Fitting a nanobody to a bacterial peptidase domain

This site poses a problem of mixed chemistry. Its strands offer backbone groups that need hydrogen-bond partners, among leucine, valine and aromatic side chains that favor burial, while acidic residues nearby favor water or polar company. The target is a bacterial peptidase S24/S26A/S26B/S26C domain-containing protein, and the binder is a 124-residue nanobody. All structures and binding effects here are predicted by computation, and none has been measured.

Target sequence: MEASSCSKAEPFALQVLGDSMQPEFMEGVVIVVDPEGIVRDGCYVVALDLKDEYTFRQYRAYDEKHFLVPLNDLYETEAFKGPTHIKGVVIQQAGKRRKDRKFY

Starting nanobody: QVQLQESGGGLVQAGGSLRLSCAASGRTFSRYTMGWFRQAPGKEREFVATVSWSGGSTVYADFVKGRFTLSRDNAKNMVYLQMNSLKPEDTAVYYCGAIKPGIGVLAVEAVSYWGQGTQVTVSS

Predicted structure:
């Protein structure tokens, strides 16, 4: 029976760490990451960079090249291998109250 | 290279206390987010507490409920976890972990360096 190995990946919550994605994502907020989320230019992602290290960035695509873009311009944009290295798409940001939730 | 070495684990009765220490080496280490994670047999490693370098921000897992206190001494490159009111459910191997600056998320998968772990056993 192969069904158990084919289970859908569920969305999961991560806490934002540091200031690399400010001002949109402040340190300490919770993001919901969907491994099955739709990847498109401008979406926010958790991905593996060229060193195979996890990072939280905005995905940008230009002229068939792929980039991991920090929203805080004190950090540098880096190229990466593209959508096959995206581990999930951010679909929600949650604040302290349910009214502070933001959907993507 | 960044190296992490835990100490302070042991056997303690429920309601007791232990203080874990993590000795870290590496000059860039002072800018890492440092934390404690734990793993009980047959379970996934889980977050316990972290402190960021950027402002001393400290985050605790919900199950801590004020029983544990994280502190950091950047001059000595040390991270401490004071564990009070210990419960049998706290029995696990406790790991020190380090997340590089700029990663952006707190996740087990984002940890770049792990210590070897120190066993904490809480008897009833």
């Amino acid at each position: 029976m192969e069904a158990s190995s084919c289970s859908k990946a569920e969305p999961f919550a991560l806490q934002v760490l540091g200031d690399s994605m400010q001002p949109e994502f402040m340190e300490g907020v919770v993001i919901v990451v969907d491994p099955e989320g739709i990847v498109r230019d401008g979406c926010y992602v958790v991905a593996l960079d060229l060193k195979d290290e996890y990072t939280f960035r905005q995905y940008r695509a230009y002229d068939e090249k792929h980039f991991l873009v920090p929203l805080n311009d004190l950090y540098e944009t880096e190229a990466f291998k593209g959508p096959t290295h995206i581990k999930g798409v951010v679909i929600q940001q949650a604040g302290k109250r349910r009214k502070d939730r933001k959907f993507y | 290279q960044v190296q992490l070495q835990e100490s302070g684990g042991g056997l303690v009765q429920a309601g007791g206390s232990l203080r874990l220490s993590c000795a870290a080496s590496g000059r860039t280490f002072s800018r890492y987010t440092m934390g404690w994670f734990r793993q009980a047999p047959g379970k996934e490693r889980e977050f316990v507490a972290t402190v960021s370098w950027s402002g001393g921000s400290t985050v605790y897992a919900d199950f801590v409920k004020g029983r544990f206190t994280l502190s950091r001494d950047n001059a000595k490159n040390m991270v401490y976890l004071q564990m009070n009111s210990l419960k049998p459910e706290d029995t696990a191997v406790y790991y020190c972990g380090a997340i590089k600056p700029g990663i952006g998320v707190l996740a087990v998968e984002a940890v770049s360096y792990w210590g070897q772990g120190t066993q904490v056993t809480v008897s009833s």

Residues are numbered sequentially along each chain, without an antibody numbering scheme. Mutations are always in the binder, whose CDR3 loop makes most of the starting contacts. Each mutant is built on and compared with the parent sequence, meaning the best design so far.

Mutant 1. Say we engineer V59H+G104V into the binder. Val59, in CDR2, only grazes the target's Gln15, while Gly104, in CDR3, forms a backbone-to-backbone hydrogen bond with the target's Leu17. Gain, loss, or no real change in predicted binding? Result: Loss, and a large one. No reliable docked arrangement emerges. A branched side chain may not fit where glycine brings the backbones together, although His59 could also be responsible.

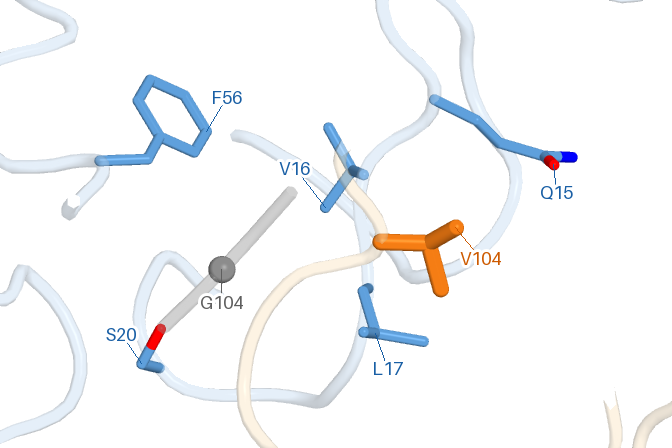
G104V, laid onto the parent's pose, near target Gln15, Val16, Leu17 and Phe56, with the old side chain gray, the new one orange and target residues blue. Here and below, any dashes link polar atoms that lie close in one sampled model; the discussion ignores those that don't recur across predictions.

Mutant 2. In CDR3, Val105 rests against the target's Leu14 and Phe56, and Leu106 both packs against the target's Gln15 and pairs with its backbone. What is your best estimate: does V105I+L106A strengthen, weaken or preserve binding? Result: Weakens it greatly, by this estimate. The binder cannot be placed with confidence. Enlarging one nonpolar side chain while trimming its neighbor may spoil the fit of this stretch.

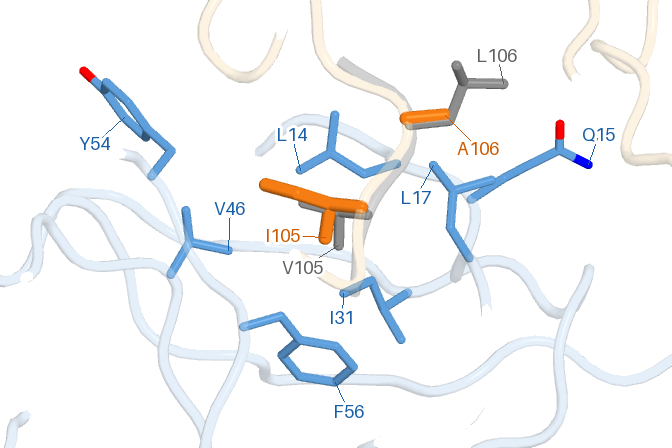
V105I+L106A with target Leu14, Gln15, Leu17 and Phe56.

Mutant 3. Thr33, in CDR1, lies against the target's Leu17, and Ser52, in CDR2, just reaches the target's Glu27. Up, down, or flat: how is T33I+S52Y predicted to affect binding? Result: Down. The model settles on no dependable complex. A tyrosine ring may be too bulky for the serine's place, but the two mutations cannot be judged separately.

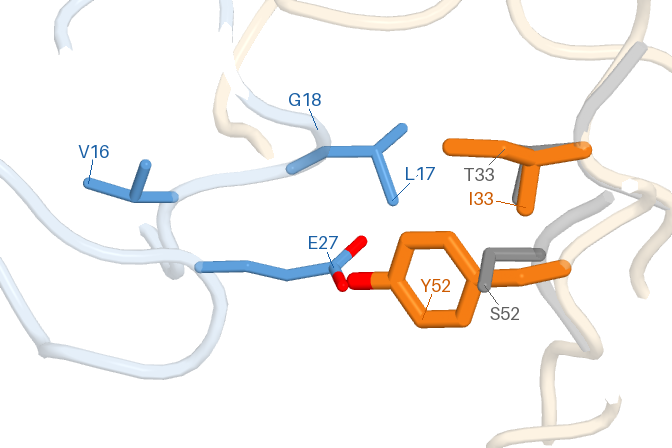
T33I+S52Y, laid onto the parent's pose, beside target Leu17, Gly18 and Glu27.

Mutant 4. Say we make V105I alone, adding one carbon to the side chain that meets the target's Leu14 and Phe56. Is the forecast gain, loss, or no real change? Result: Loss. Again the binding arrangement is uncertain, which suggests that this spot is sensitive to shape as well as greasiness. The predicted drop is smaller than in mutant 2, so L106A probably added to that one.

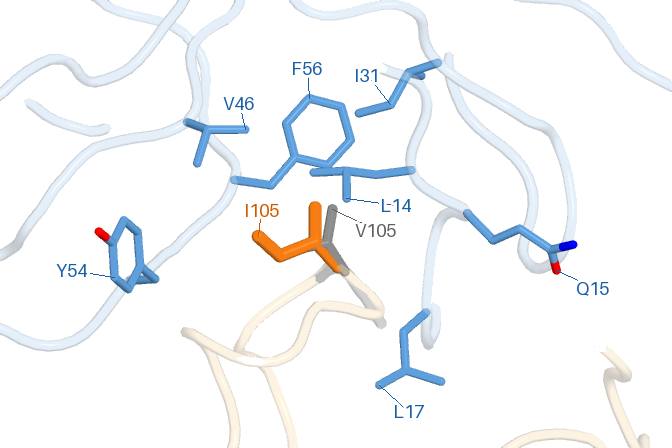
V105I among target Leu14, Val46 and Phe56.

Mutant 5. Ala107, in CDR3, makes only glancing contact with the target's Leu14. Would you estimate that A107M strengthens, weakens or preserves binding? Result: Strengthens, by this estimate. Met107 packs against both Leu14 and Tyr54 of the target. Its long, flexible side chain probably covers nonpolar surface that alanine cannot reach. This mutant becomes the parent sequence.

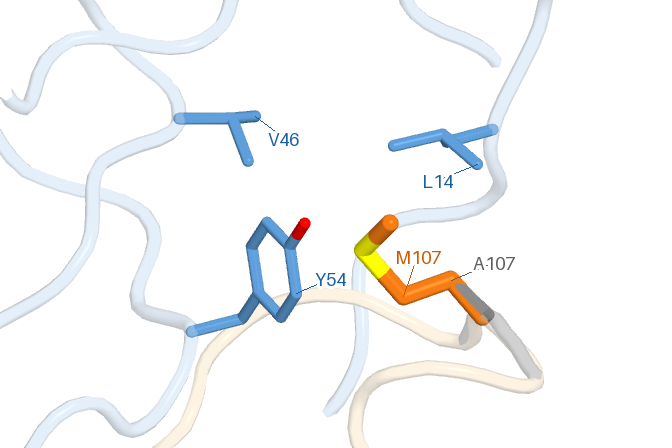
A107M with target Leu14, Val46 and Tyr54.

Mutant 6. Thr50, in CDR2, brushes the target's Leu17, and the backbone of Gly102, in CDR3, hydrogen-bonds to the target's Arg57. Does T50I+G102A send predicted binding up, down, or leave it flat? Result: Up. Ile50 still only brushes Leu17, while Ala102 keeps the Arg57 bond, adds a backbone bond to the target's Thr55 and packs against its Tyr75. In CDR2, Ser52 and Ser54 take over from Ser57 in bonding to the target's Glu27, and Trp53 settles against its Asp19. Alanine may steady CDR3 and isoleucine may reposition CDR2, but neither can be credited alone. Both join the parent sequence.

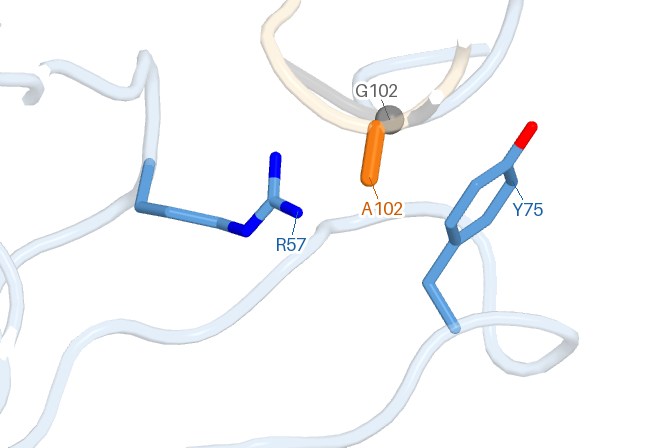
G102A beside target Arg57 and Tyr75.

Mutant 7. Say we introduce I103V. In the current parent, this CDR3 isoleucine uses its backbone to hydrogen-bond with the target's Thr55 and with the backbone of its Phe56. Gain, loss, or no real change in the prediction? Result: Gain. Val103 keeps the Phe56 pairing and gives up the Thr55 bond, so the contacts do not explain the improvement. Perhaps valine retains the branching that suits an extended backbone while taking less room. I103V is carried forward.

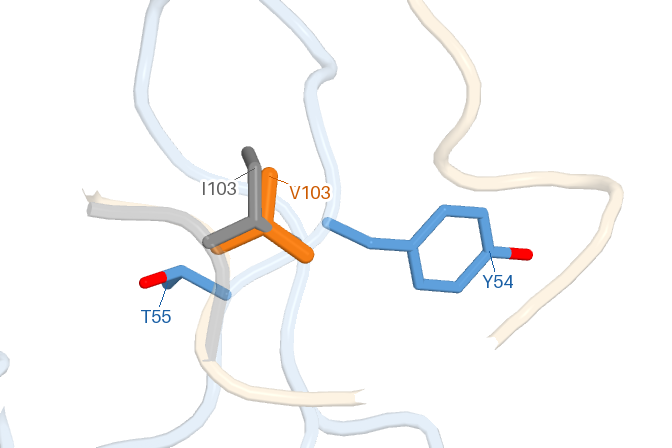
I103V next to target Tyr54 and Thr55.

Mutant 8. The binder's Thr33 still sits on the target's Leu17, and Val105 on its Leu14 and Phe56. By your estimate, does T33I+V105I strengthen, weaken or preserve binding? Result: Weakens, by this estimate. Both isoleucines keep the old contacts, and Ile105 also reaches the target's Val46. The binder's Trp53 gains packing on Gly18, and Trp53 and Ser54 gain backbone bonds to Glu27, but Ala102 loses its bond to Thr55. Extra bulk may nudge CDR3 out of place, consistent with mutant 4, though Ile33 may contribute.

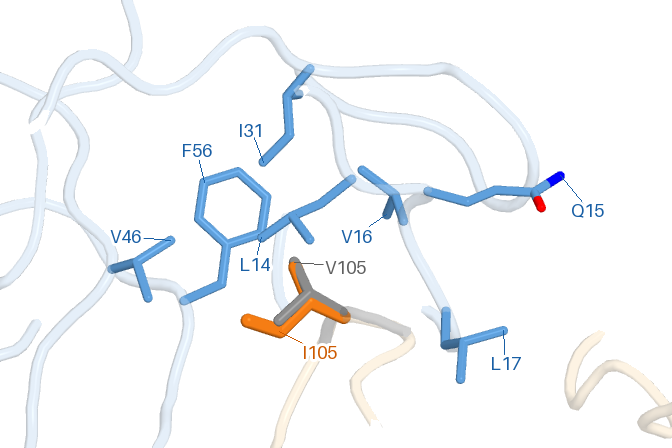
V105I surrounded by target Leu14, Ile31, Val46 and Phe56.

Mutant 9. Thr33 packs against the target's Leu17, which the binder's Ile50 touches only lightly. Up, down, or flat: what is expected of T33I+I50T? Result: Down. Both positions meet Leu17 as before, yet the binder's Ser52 and Ser54 lose their hydrogen bonds to Glu27. Those bonds survive T33I in mutant 8, hinting that Ile50 supports CDR2 indirectly.

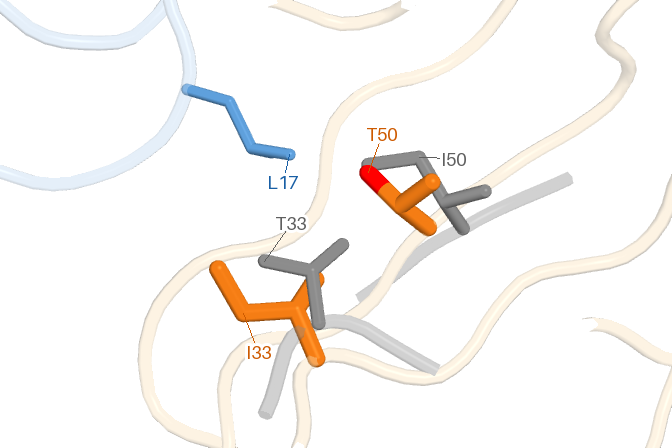
T33I+I50T around target Leu17.

Mutant 10. Say we put G104V into the parent by itself, replacing the glycine whose backbone pairs with the target's Leu17. Gain, loss, or no real change in computed binding? Result: A large loss. No credible binding mode remains. This mutation is sufficient for the drop, probably because valine crowds the target or cannot adopt glycine's backbone angles, and it could account for mutant 1 too.

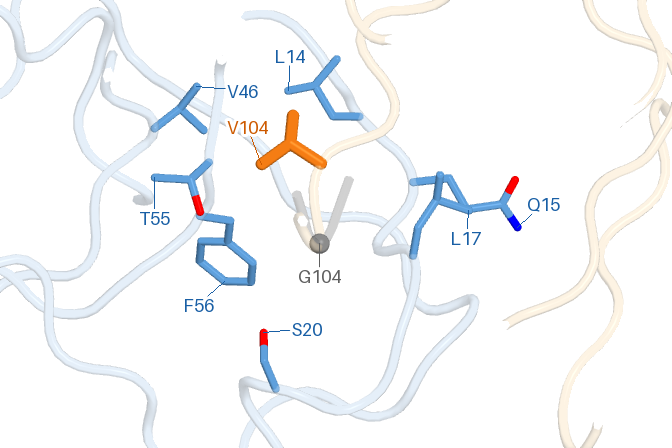
G104V near target Gln15, Leu17, Ser20 and Phe56.

Mutant 11. Leu106 now packs against the target's Leu17 while pairing with the backbone of its Gln15. Is L106Q estimated to strengthen, weaken or preserve binding? Result: Weakens it sharply, by this estimate. The model cannot dock the mutant convincingly. Glutamine has the same backbone groups, so the likely cost is placing a polar amide against a nonpolar leucine.

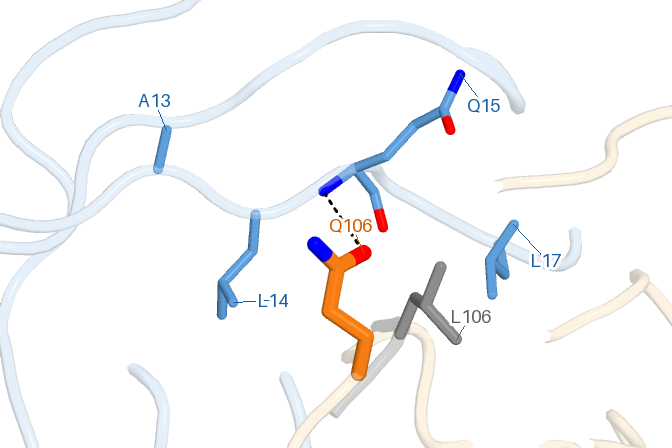
L106Q with target Leu14, Gln15 and Leu17.

Mutant 12. Val105 nestles against the target's Leu14 and Phe56. Answer with up, down, or flat: how does V105Q affect predicted binding? Result: Far down. The binder has no trustworthy placement. Glutamine is longer than valine and would have to shed water without an obvious hydrogen-bond partner. Together with the isoleucine mutants, this suggests a site for a compact nonpolar residue.

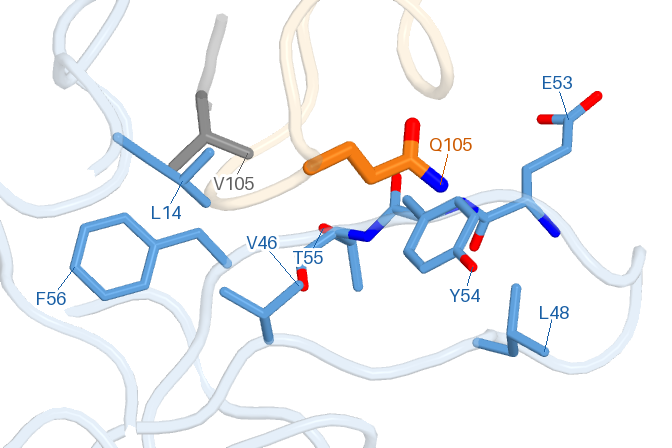
V105Q, laid onto the parent's pose, near target Leu14, Val46, Tyr54 and Phe56.

Mutant 13. Say we make P101T, at a CDR3 proline that only skims the target's Tyr75. Should we predict gain, loss, or no real change? Result: Loss, by a wide margin. The complex is no longer well defined. So faint a contact cannot explain this. More likely, proline's ring restrains the backbone and shapes the following residues for pairing with the target.

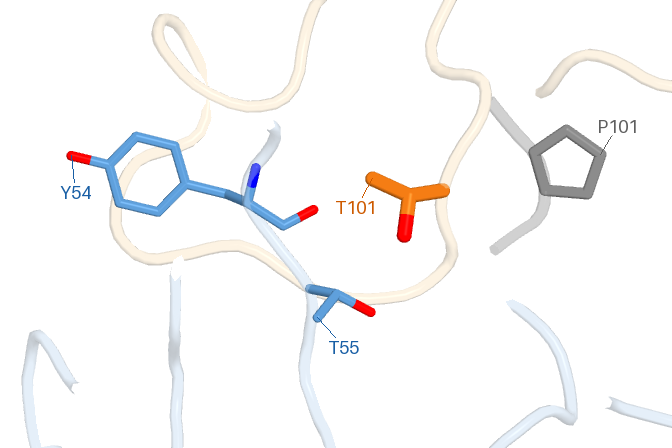
P101T, laid onto the parent's pose, near target Tyr54 and Thr55.

Mutant 14. The binder's Thr33 contacts the target's Leu17, and Met107 covers its Leu14 and Tyr54. Would T33M+M107R strengthen, weaken or preserve binding, at your best estimate? Result: Weakens it severely, by this estimate. No convincing docking is found. Arginine would bring a charge onto the largely nonpolar patch that methionine suits, though the longer side chain at 33 may share the blame.

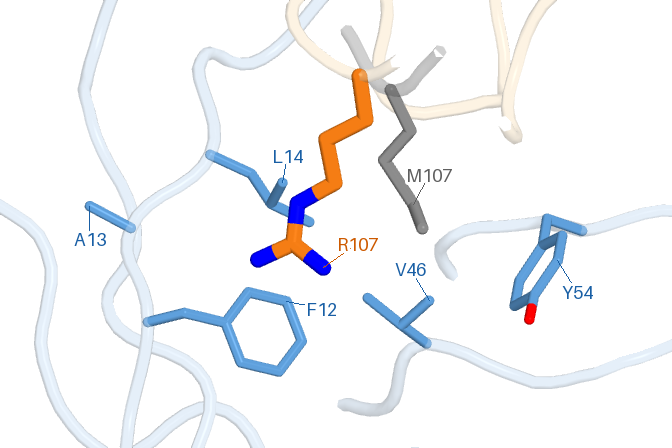
M107R, laid onto the parent's pose, near target Leu14, Val46 and Tyr54.

Mutant 15. Trp53, in CDR2, leans on the target's Asp19. Up, down, or flat: what does W53R do to modelled binding? Result: Down. Despite the nearby acid, Arg53 makes no lasting contact with the target. The binder also loses the bonds from Ser52 and Ser54 to Glu27 and from Ala102 to Thr55. The broad, rigid ring probably braces this edge in a way that flexible arginine cannot.

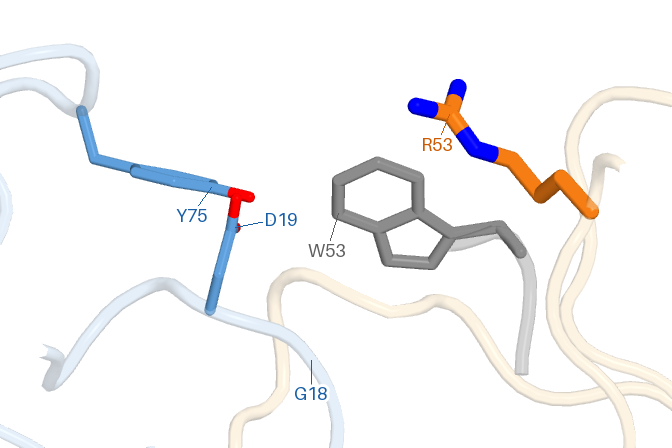
W53R with target Gly18, Asp19 and Tyr75.

Mutant 16. Say we combine I50T+L106A. Ile50 grazes the target's Leu17, while Leu106 packs against it and pairs with the backbone of Gln15. Gain, loss, or no real change in expected binding? Result: Loss. Ala106 keeps both interactions, Thr50 now packs on Leu17, and the binder's Tyr60 gains a backbone bond to Gln15. However, Ser52 and Ser54 release Glu27, as in mutant 9, which again points to position 50. Alanine presumably also buries less surface than leucine.

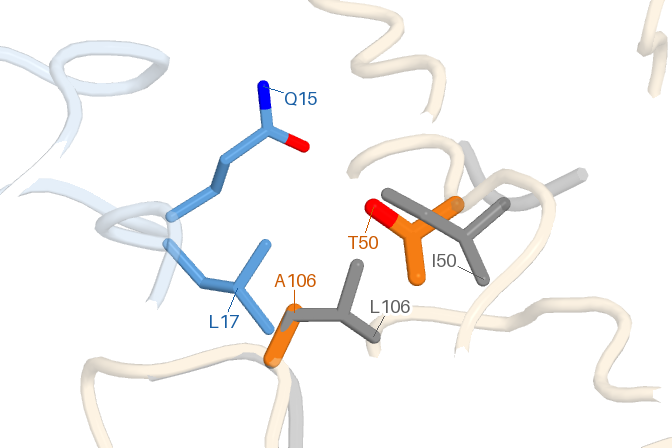
I50T+L106A beside target Gln15 and Leu17.

The best design overall is mutant 7, which carries T50I+G102A+I103V+A107M. It is predicted to bind far better than the starting nanobody, with moderate confidence in the modelled interface.

Final sequence: QVQLQESGGGLVQAGGSLRLSCAASGRTFSRYTMGWFRQAPGKEREFVAIVSWSGGSTVYADFVKGRFTLSRDNAKNMVYLQMNSLKPEDTAVYYCGAIKPAVGVLMVEAVSYWGQGTQVTVSS

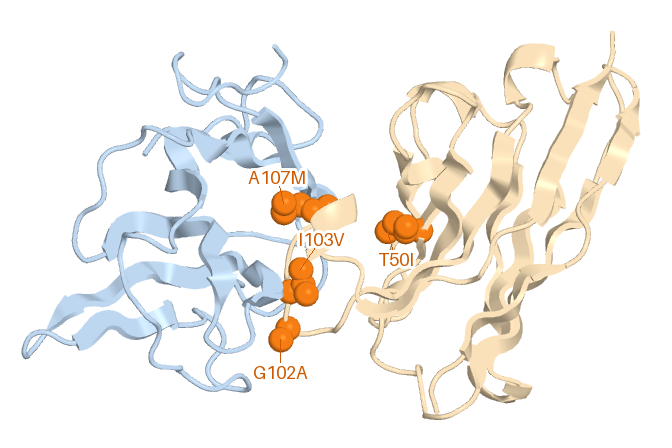
The final complex, with the target pale blue, the binder pale orange and side chains that differ from the start as orange spheres.

For this target, the predictions favor a CDR3 that bonds through its backbone: Ala102 to the target's Thr55 and Arg57, Val103 to Phe56, Gly104 to Leu17 and Leu106 to Gln15. They favor proline at 101, a small residue at 102, valine over isoleucine at 103 and glycine at 104. The nonpolar surface appears to want compact Val105 against Leu14 and Phe56, Leu106 against Leu17, and a longer side chain such as Met107 across Leu14 and Tyr54. The binder's Lys100 salt bridge to Glu53, Ile99 contact with Leu17 and Glu109 contact with Tyr54 persist but are untested.

Outside CDR3, the predictions favor Trp53 against the target's Asp19 and serines at 52 and 54 for its Glu27, probably supported by Ile50. Thr33 is best kept beside Leu17, although it is only ever changed alongside another residue. They argue against added bulk at 104 or 105, polar side chains at 105 or 106, probably a charge at 107, and trading Trp53 for arginine simply because an acid lies nearby.